# Nanobody mutations against a spore cortex-lytic enzyme

The target is a spore cortex-lytic enzyme from Eubacteriales.

Target sequence: MGPQTLKALGLTGGAPPSTGDLDIQLLAKVISAESRDEPYVGQVAVGAVIMNRIEHPSFPNTLPGVVYQPGAFTCMDDGQIDQPIADSCYRAAADALAGVDPSGGAVYYYNPETATNKWIRGLPIIKTIGKHVFCSAS

Starting nanobody, numbered sequentially: QVQLQESGGGLVQAGGSLRLSCAASGNTSSIRFMGWYRQAPGKEREFVAGIRGDMIFYADSVKGRFTISRDNAKNTVYLQMNSLKPEDTAVYYCAANLYEENELYWGQGTQVTVSS

The two are predicted to dock like this:
């Protein structure tokens, strides 16, 4: 039974797994859009949250799946994703992909000055870095 | 803990090739990531290429010219560097991350010099 037959039967399943090359530019775009004004360690922490979600059973298991989850990142809705990528955010993306995680294993974060979501503000706090509060899933 | 030993650096003319090796020893069964960073004089250390699990990723400046690979039996990663340019001149550092750890282990570095 060849790959063409498996594809026709739909046996390859939902979102495709990572295939060998990860798009570091997409990760860097999100880090920059969410945190370009944050300290470097905070930029790495945002990247680490994205990587932690990819590896967490409650989230999609691909970078595009996590990034394009509806409502996951405000930068997708406010046009910030279209801004130039800050050079530090390329370095932060590489460090997050390499496993550097200043967030302490967080899978959520929010800015307490702008966040209106009552649910996220109630999550267990791991730490604050710059303007972001990093949280675990209860 | 892991220890990382780079080798294969040297002097090469532009357009040439080099192959770097990084052998890991110690707690190698816990390695999640192995890869390469580089630092040119007066510049910050920058990412070059890495392997995390089955994922391979490259900096844009080396994509298409450099290839990372690994030999799991030897706990070794390789960086094949083709079409070298003077701007590739740097100390190349091997780096590793272990499961449940949040930071990188570093090798001592190996010098790569690309002359015109």
């Amino acid at each position: 039974m060849g790959p063409q037959t498996l594809k026709a039967l739909g046996l390859t399943g939902g979102a495709p797994p990572s295939t060998g090359d990860l798009d570091i530019q997409l990760l860097a775009k999100v880090i920059s859009a969410e945190s370009r004004d944050e300290p470097y360690v905070g930029q790495v922490a945002v990247g680490a949250v994205i990587m932690n979600r990819i590896e967490h059973p409650s989230f999609p298991n691909t970078l595009p799946g996590v990034v394009y989850q509806p409502g996951a990142f405000t930068c997708m809705d406010d046009g910030q994703i279209d801004q130039p990528i800050a050079d530090s955010c390329y370095r932060a993306a590489a460090d997050a992909l390499a496993g550097v995680d200043p967030s302490g294993g967080a899978v959520y974060y929010y800015n307490p000055e702008t966040a209106t979501n009552k649910w996220i503000r109630g999550l267990p706090i791991i730490k604050t870095i710059g303007k972001h509060v990093f949280c675990s899933a209860s | 803990q892991v220890q990382l030993q780079e080798s294969g650096g040297g002097l090469v003319q532009a357009g040439g090739s080099l192959r770097l090796s990084c052998a890991a020893s110690g707690n190698t069964s816990s390695i999640r990531f192995m890869g390469w960073y580089r630092q040119a004089p007066g510049k910050e250390r920058e990412f070059v290429a890495g392997i995390r699990g089955d994922m391979i990723f490259y900096a844009d400046s080396v994509k298409g010219r450099f290839t990372i690979s690994r030999d799991n039996a030897k706990n070794t990663v390789y960086l094949q560097m083709n079409s070298l340019k003077p701007e590739d001149t740097a100390v190349y550092y091997c780096a590793a991350n272990l499961y449940e750890e949040n930071e990188l282990y570093w090798g001592q570095g190996t010098q790569v010099t690309v002359s015109s």

All structures and binding outcomes here are computed, not measured.

## The CDR2 loop

Q: Is p.Ile56Thr predicted to strengthen or weaken the complex?

A: Neither, so the parent sequence stays. Threonine keeps isoleucine's backbone hydrogen bond with target Leu22 and adds a bond to target Asp21, without evident benefit.

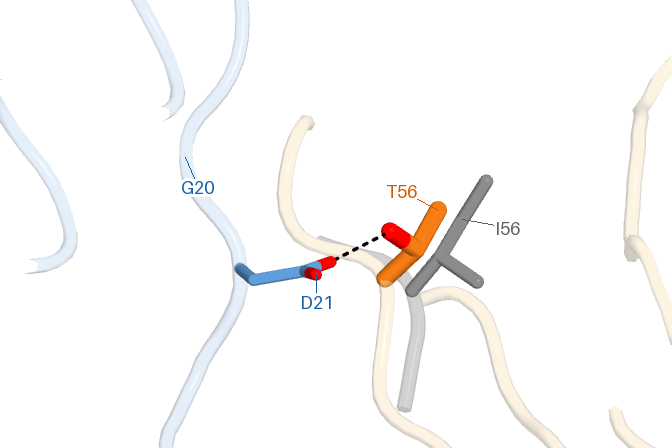
Position 56 in p.Ile56Thr, with the old side chain gray, the new one orange, and target Gly20 and Asp21 blue. Dashes in these pictures mark polar contacts in a single prediction; the text counts only contacts that most of the models share.

Q: Up, down, or flat: predicted binding after p.Met55Leu?

A: Up, and this mutant becomes the parent sequence. Methionine only grazes the target, whereas leucine rests against its Thr19, Gly20 and Asp23. Closer packing may help, though the whole nanobody also shifts.

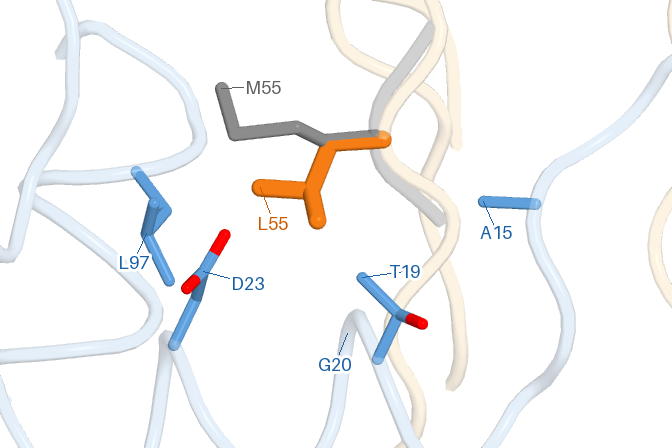
p.Met55Leu near target Thr19, Gly20 and Asp23, with the old binder laid onto the new pose.

Q: If the parent sequence acquires p.Asp54Asn/p.Leu55Asn/p.Tyr99Phe, which way would modelled binding move?

A: Downward, so it is not adopted. The pose shifts: Asn54 reaches target Ser18, Asn55 trades leucine's contacts for target Leu22, and Phe99 makes no lasting contact. Losing the nonpolar leucine is a plausible cause.

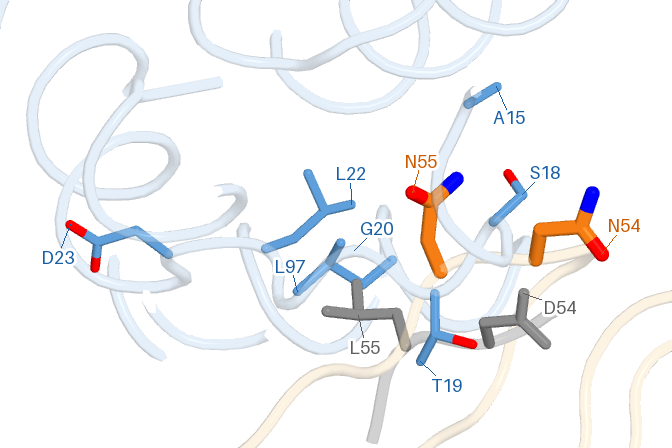
p.Leu55Asn and p.Asp54Asn near target Ser18, Gly20 and Leu22.

Q: How does p.Phe33Tyr/p.Ile56Thr/p.Phe57Leu affect the predicted thermodynamic favourability of binding?

A: It goes up, and all three mutations carry forward. In a shifted pose, Tyr33 adds target Leu97 to its Ala98 contact. Thr56 hydrogen-bonds with target Gly20, Asp21 and Leu22. Leu57 nestles among target Leu22, Ile24 and Leu97, where phenylalanine met Gly20 and Leu97. Leucine seems suited to this hydrophobic patch, but the credit cannot be divided.

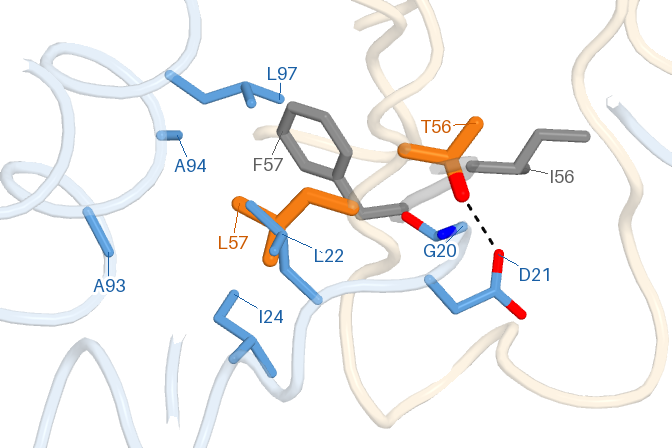
p.Phe57Leu and p.Ile56Thr near target Asp21, Leu22, Ile24 and Leu97.

Q: Is p.Tyr58Phe expected to strengthen or weaken the complex?

A: Neither, and Tyr58 stays. Tyrosine lies against target Asp21, while phenylalanine only brushes it, so the hydroxyl appears dispensable.

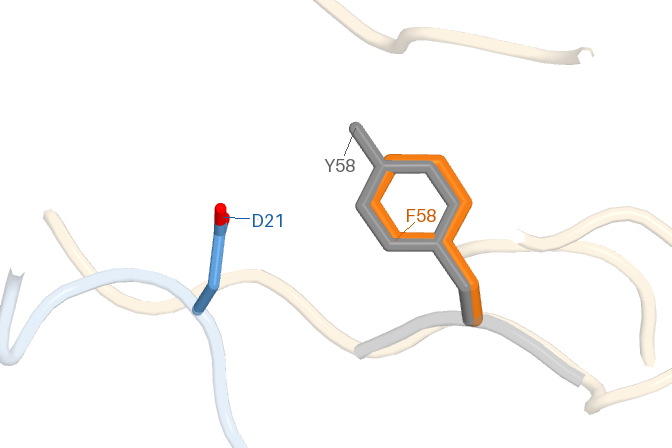
p.Tyr58Phe beside target Asp21.

Q: Up, down, or flat: predicted binding after p.Gly50Pro/p.Thr56Ile/p.Tyr58Phe?

A: Sharply down, with no reliable placement on the target, and the mutant is dropped. Ile56 and Phe58 were each tolerated earlier. Suspicion therefore falls on proline, which may distort the strand where Gly50 skims target Leu97.

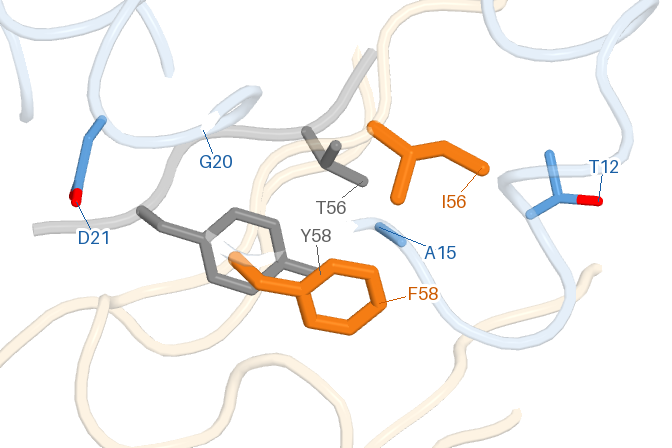
p.Thr56Ile and p.Tyr58Phe near target Gly20 and Asp21.

## Around the target's Leu97 and Ala98

Q: Suppose the parent sequence gains p.Asp54Gly/p.Leu57Phe/p.Asn97Gly: where would modelled binding go?

A: Steeply downward, so nothing carries forward. Phe57 lacks leucine's contact with target Ile24, and Gly97 loses asparagine's hydrogen bond to the target's Ala98 backbone. Position 54 remains marginal. Either loss could matter.

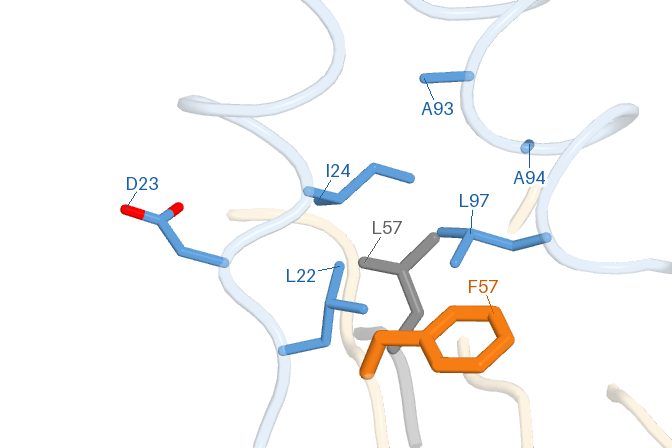
p.Leu57Phe near target Leu22, Ile24 and Leu97.

Q: What does p.Tyr33Gly do to the computed favourability of binding?

A: It falls greatly, and Tyr33 is kept. Glycine removes the ring covering target Leu97 and Ala98, and no convincing complex emerges. That ring probably anchors the nanobody.

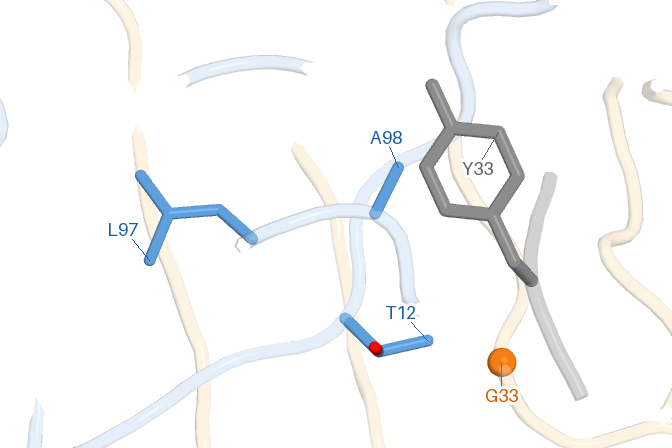
p.Tyr33Gly beside target Leu97 and Ala98.

Q: Is p.Tyr33Leu/p.Asn97Ser predicted to strengthen or weaken the complex?

A: It weakens it greatly and is discarded. The placement again becomes uncertain. Leucine may be a poor substitute for a flat ring, or serine too short to reach the target's Ala98 backbone.

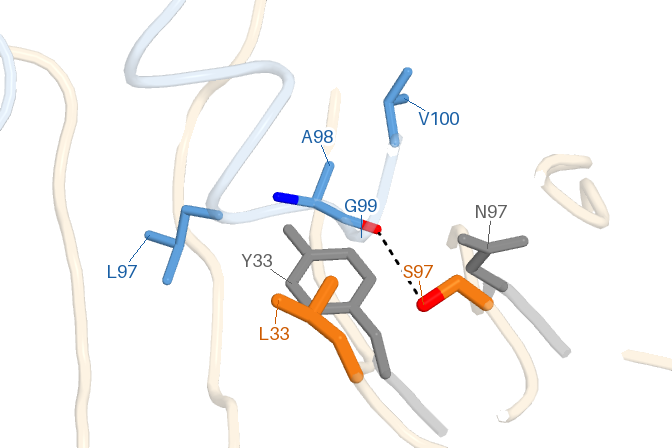
p.Tyr33Leu and p.Asn97Ser near target Leu97 and Ala98.

## Along the target's Ser18 to Asp23 loop

Q: Up, down, or flat: predicted binding after p.Tyr58Ile?

A: Far down, so Tyr58 stays. Isoleucine loses the contact with target Asp21, and the salt bridge from binder Arg32 to target Glu55 disappears. Since phenylalanine was tolerated, ring shape may matter more than hydrophobicity.

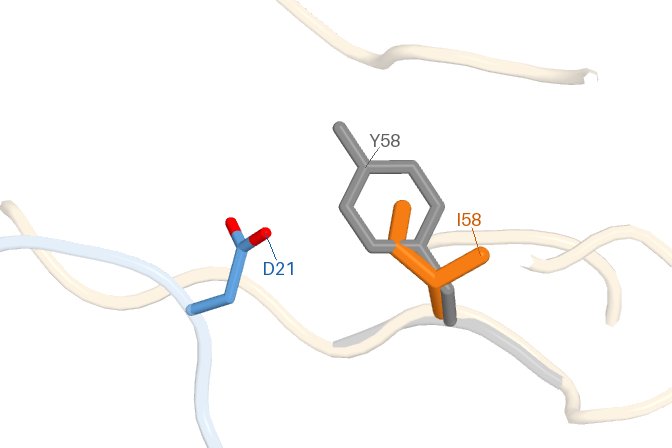
p.Tyr58Ile beside target Asp21.

Q: With p.Asp54Arg/p.Glu101Gly added, which way would modelled binding move?

A: Upward, giving a new parent sequence. Aspartate hardly reached the target, but the longer arginine hydrogen-bonds to its Asn61 backbone. Binder Leu55 gains contacts with target Gly20 and Ile54, while position 101 stays peripheral. Shedding negative charge may also suit this acidic surface, though neither mutation is tested alone.

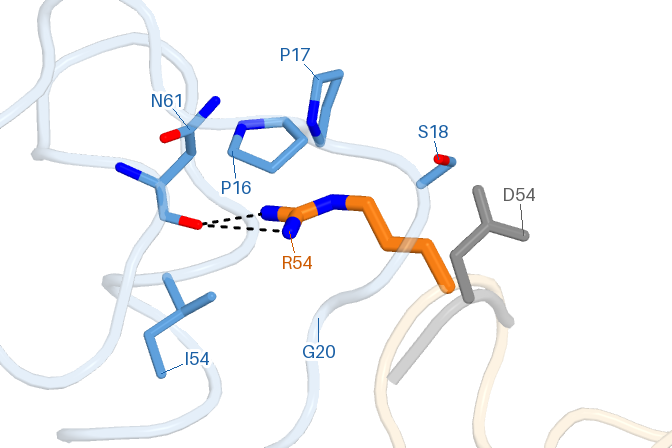
p.Asp54Arg near target Ser18, Ile54 and Asn61.

Q: How does p.Arg54Lys/p.Thr56Asp/p.Tyr58Lys affect the predicted favourability of binding?

A: It goes down, and the mutant is set aside. Lys54 bonds to target Ser18 instead of Asn61. Lys58 forms a salt bridge with target Asp21, but Asp56 puts a like charge beside that same residue. Repulsion, the lost ring or the lost Asn61 bond could each contribute.

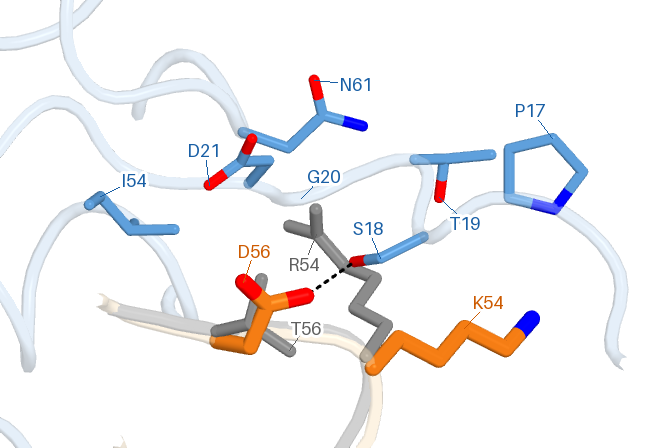
p.Thr56Asp and p.Arg54Lys near target Ser18, Asp21 and Asn61.

Q: Is p.Leu55Ser expected to strengthen or weaken the complex?

A: It weakens it greatly, so Leu55 stays. Leucine spans target Gly20, Leu22 and Ile54, whereas serine keeps only Leu22, and binder Arg54 loses its bond to target Asn61. A small polar side chain probably underfills this site.

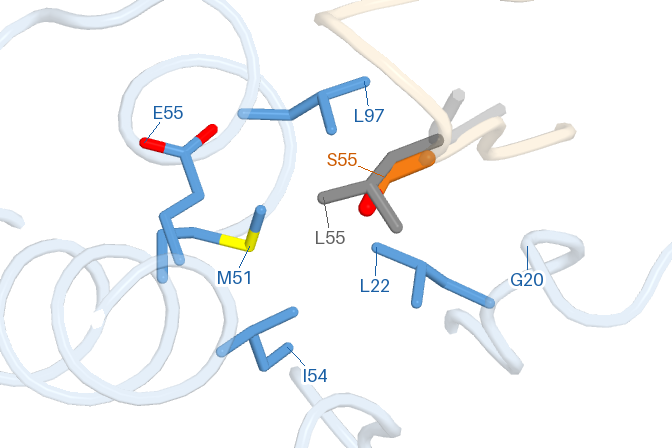
p.Leu55Ser near target Gly20, Leu22 and Ile54.

Q: Up, down, or flat: predicted binding after p.Tyr33Thr/p.Arg54Lys/p.Leu104Tyr?

A: Far down, and the mutant is dropped. No dependable binding arrangement appears. This fits the other losses of the ring at position 33, although replacing Arg54 or enlarging Leu104 near target Ala98 could contribute.

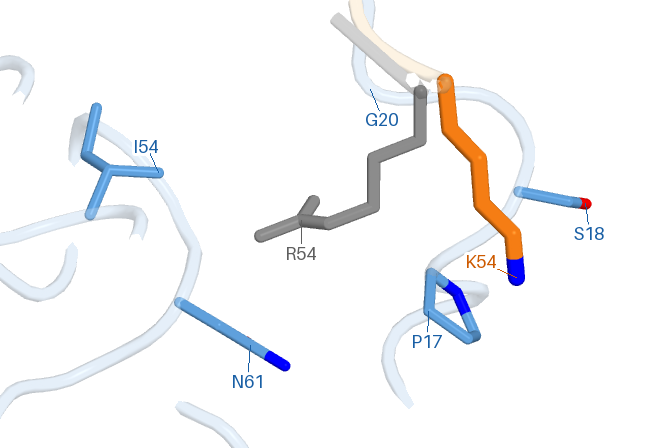
p.Arg54Lys near target Ser18 and Asn61, with the mutant laid onto the earlier design's pose.

Q: If the parent sequence acquires p.Tyr58His, where would modelled binding go?

A: Probably nowhere, so Tyr58 remains. Histidine replaces packing against target Asp21 with a hydrogen bond, while binder Asp60 loses its packing with target Gln25. Again, a ring seems sufficient.

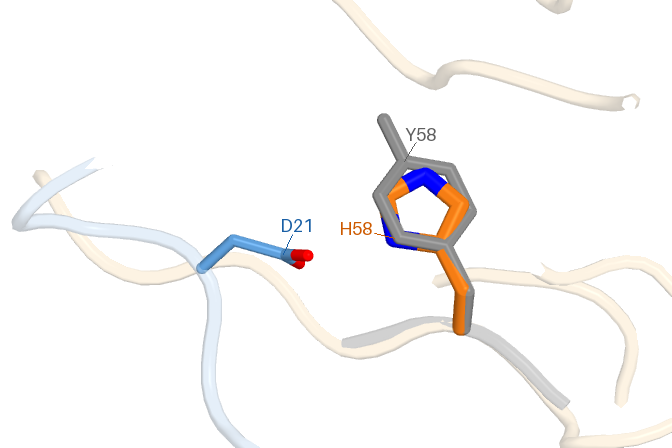
p.Tyr58His beside target Asp21.

## CDR3 and CDR2 contacts

Q: What does p.Leu104Gly do to the computed favourability of binding?

A: It drops steeply, and Leu104 is retained. Leucine only skims target Ala98, so losing that contact explains little. Binder Arg54 and Leu55 also lose contacts, suggesting that Leu104 supports the nanobody's shape or orientation.

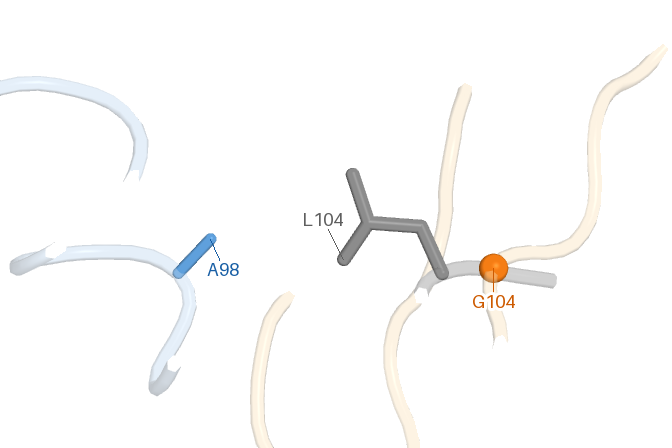
p.Leu104Gly beside target Ala98.

Q: Is p.Leu57Phe/p.Asn102Arg/p.Glu103Ser predicted to strengthen or weaken the complex?

A: It weakens it greatly and is not kept. Phe57 again misses target Ile24, and Arg102 loses asparagine's hydrogen bond to the target's Asp101 backbone. Position 103 has no lasting contact either way. Binder Tyr33 and Arg52 also stop packing against target Leu97, perhaps displaced by phenylalanine.

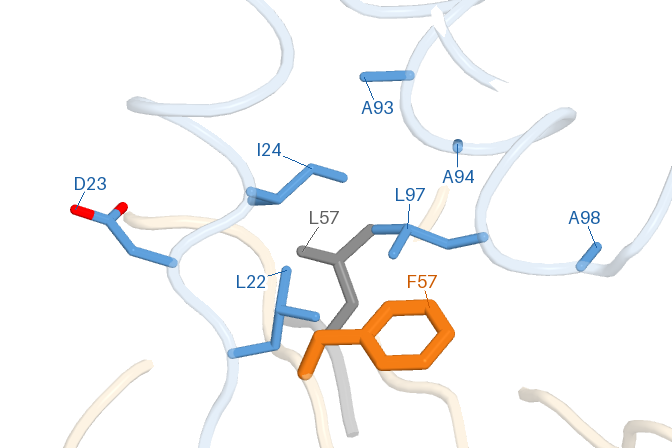
p.Leu57Phe near target Leu22, Ile24 and Leu97.

Q: Up, down, or flat: predicted binding after p.Thr56Trp?

A: Flat, so Thr56 stays. Tryptophan preserves the hydrogen bonds and adds packing against target Gly20 and Asp21. Position 56 seems to work mainly through its backbone.

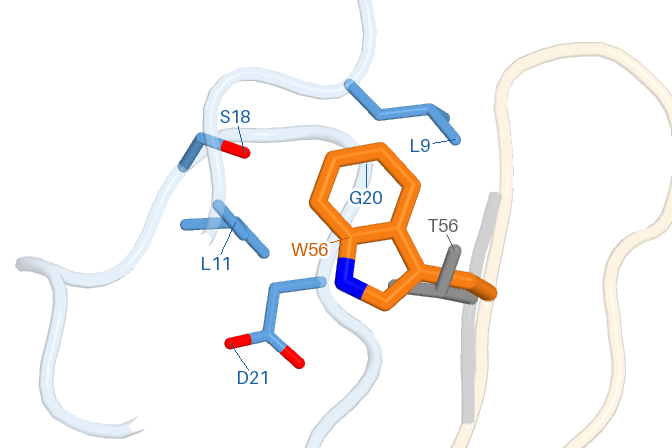
p.Thr56Trp near target Gly20 and Asp21, with the old binder laid onto the new pose.

## The whole interface

The best design carries p.Phe33Tyr/p.Asp54Arg/p.Met55Leu/p.Ile56Thr/p.Phe57Leu/p.Glu101Gly and is predicted to bind far better than the starting nanobody.

Final sequence: QVQLQESGGGLVQAGGSLRLSCAASGNTSSIRYMGWYRQAPGKEREFVAGIRGRLTLYADSVKGRFTISRDNAKNTVYLQMNSLKPEDTAVYYCAANLYEGNELYWGQGTQVTVSS

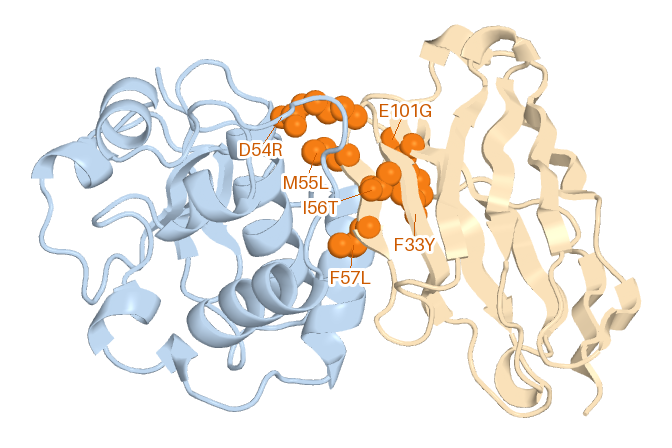
The final complex, with the target pale blue, the binder pale orange and the changed side chains as orange spheres.

The predictions favour a hydrophobic centre: an aromatic ring at binder position 33 over target Leu97 and Ala98, leucine at 55 against target Leu22 and Ile54, and leucine at 57 against target Leu22, Ile24 and Leu97. Position 56 pairs its backbone with the target's loop and tolerates varied uncharged side chains, while 58 prefers a ring beside target Asp21.

Polar contacts surround this centre. Binder Arg32 and Arg52, never mutated, form salt bridges with target Glu55. Binder Arg54, Asn97 and Asn102 bond to the target's backbone at Asn61, Ala98 and Asp101, respectively, though their individual value is untested.

The predictions argue against losing the ring at 33 or 58, a small polar residue at 55, and glycine at 104. On weaker evidence from combined mutations, they also disfavour proline at 50, aspartate at 56 and a return to phenylalanine at 57.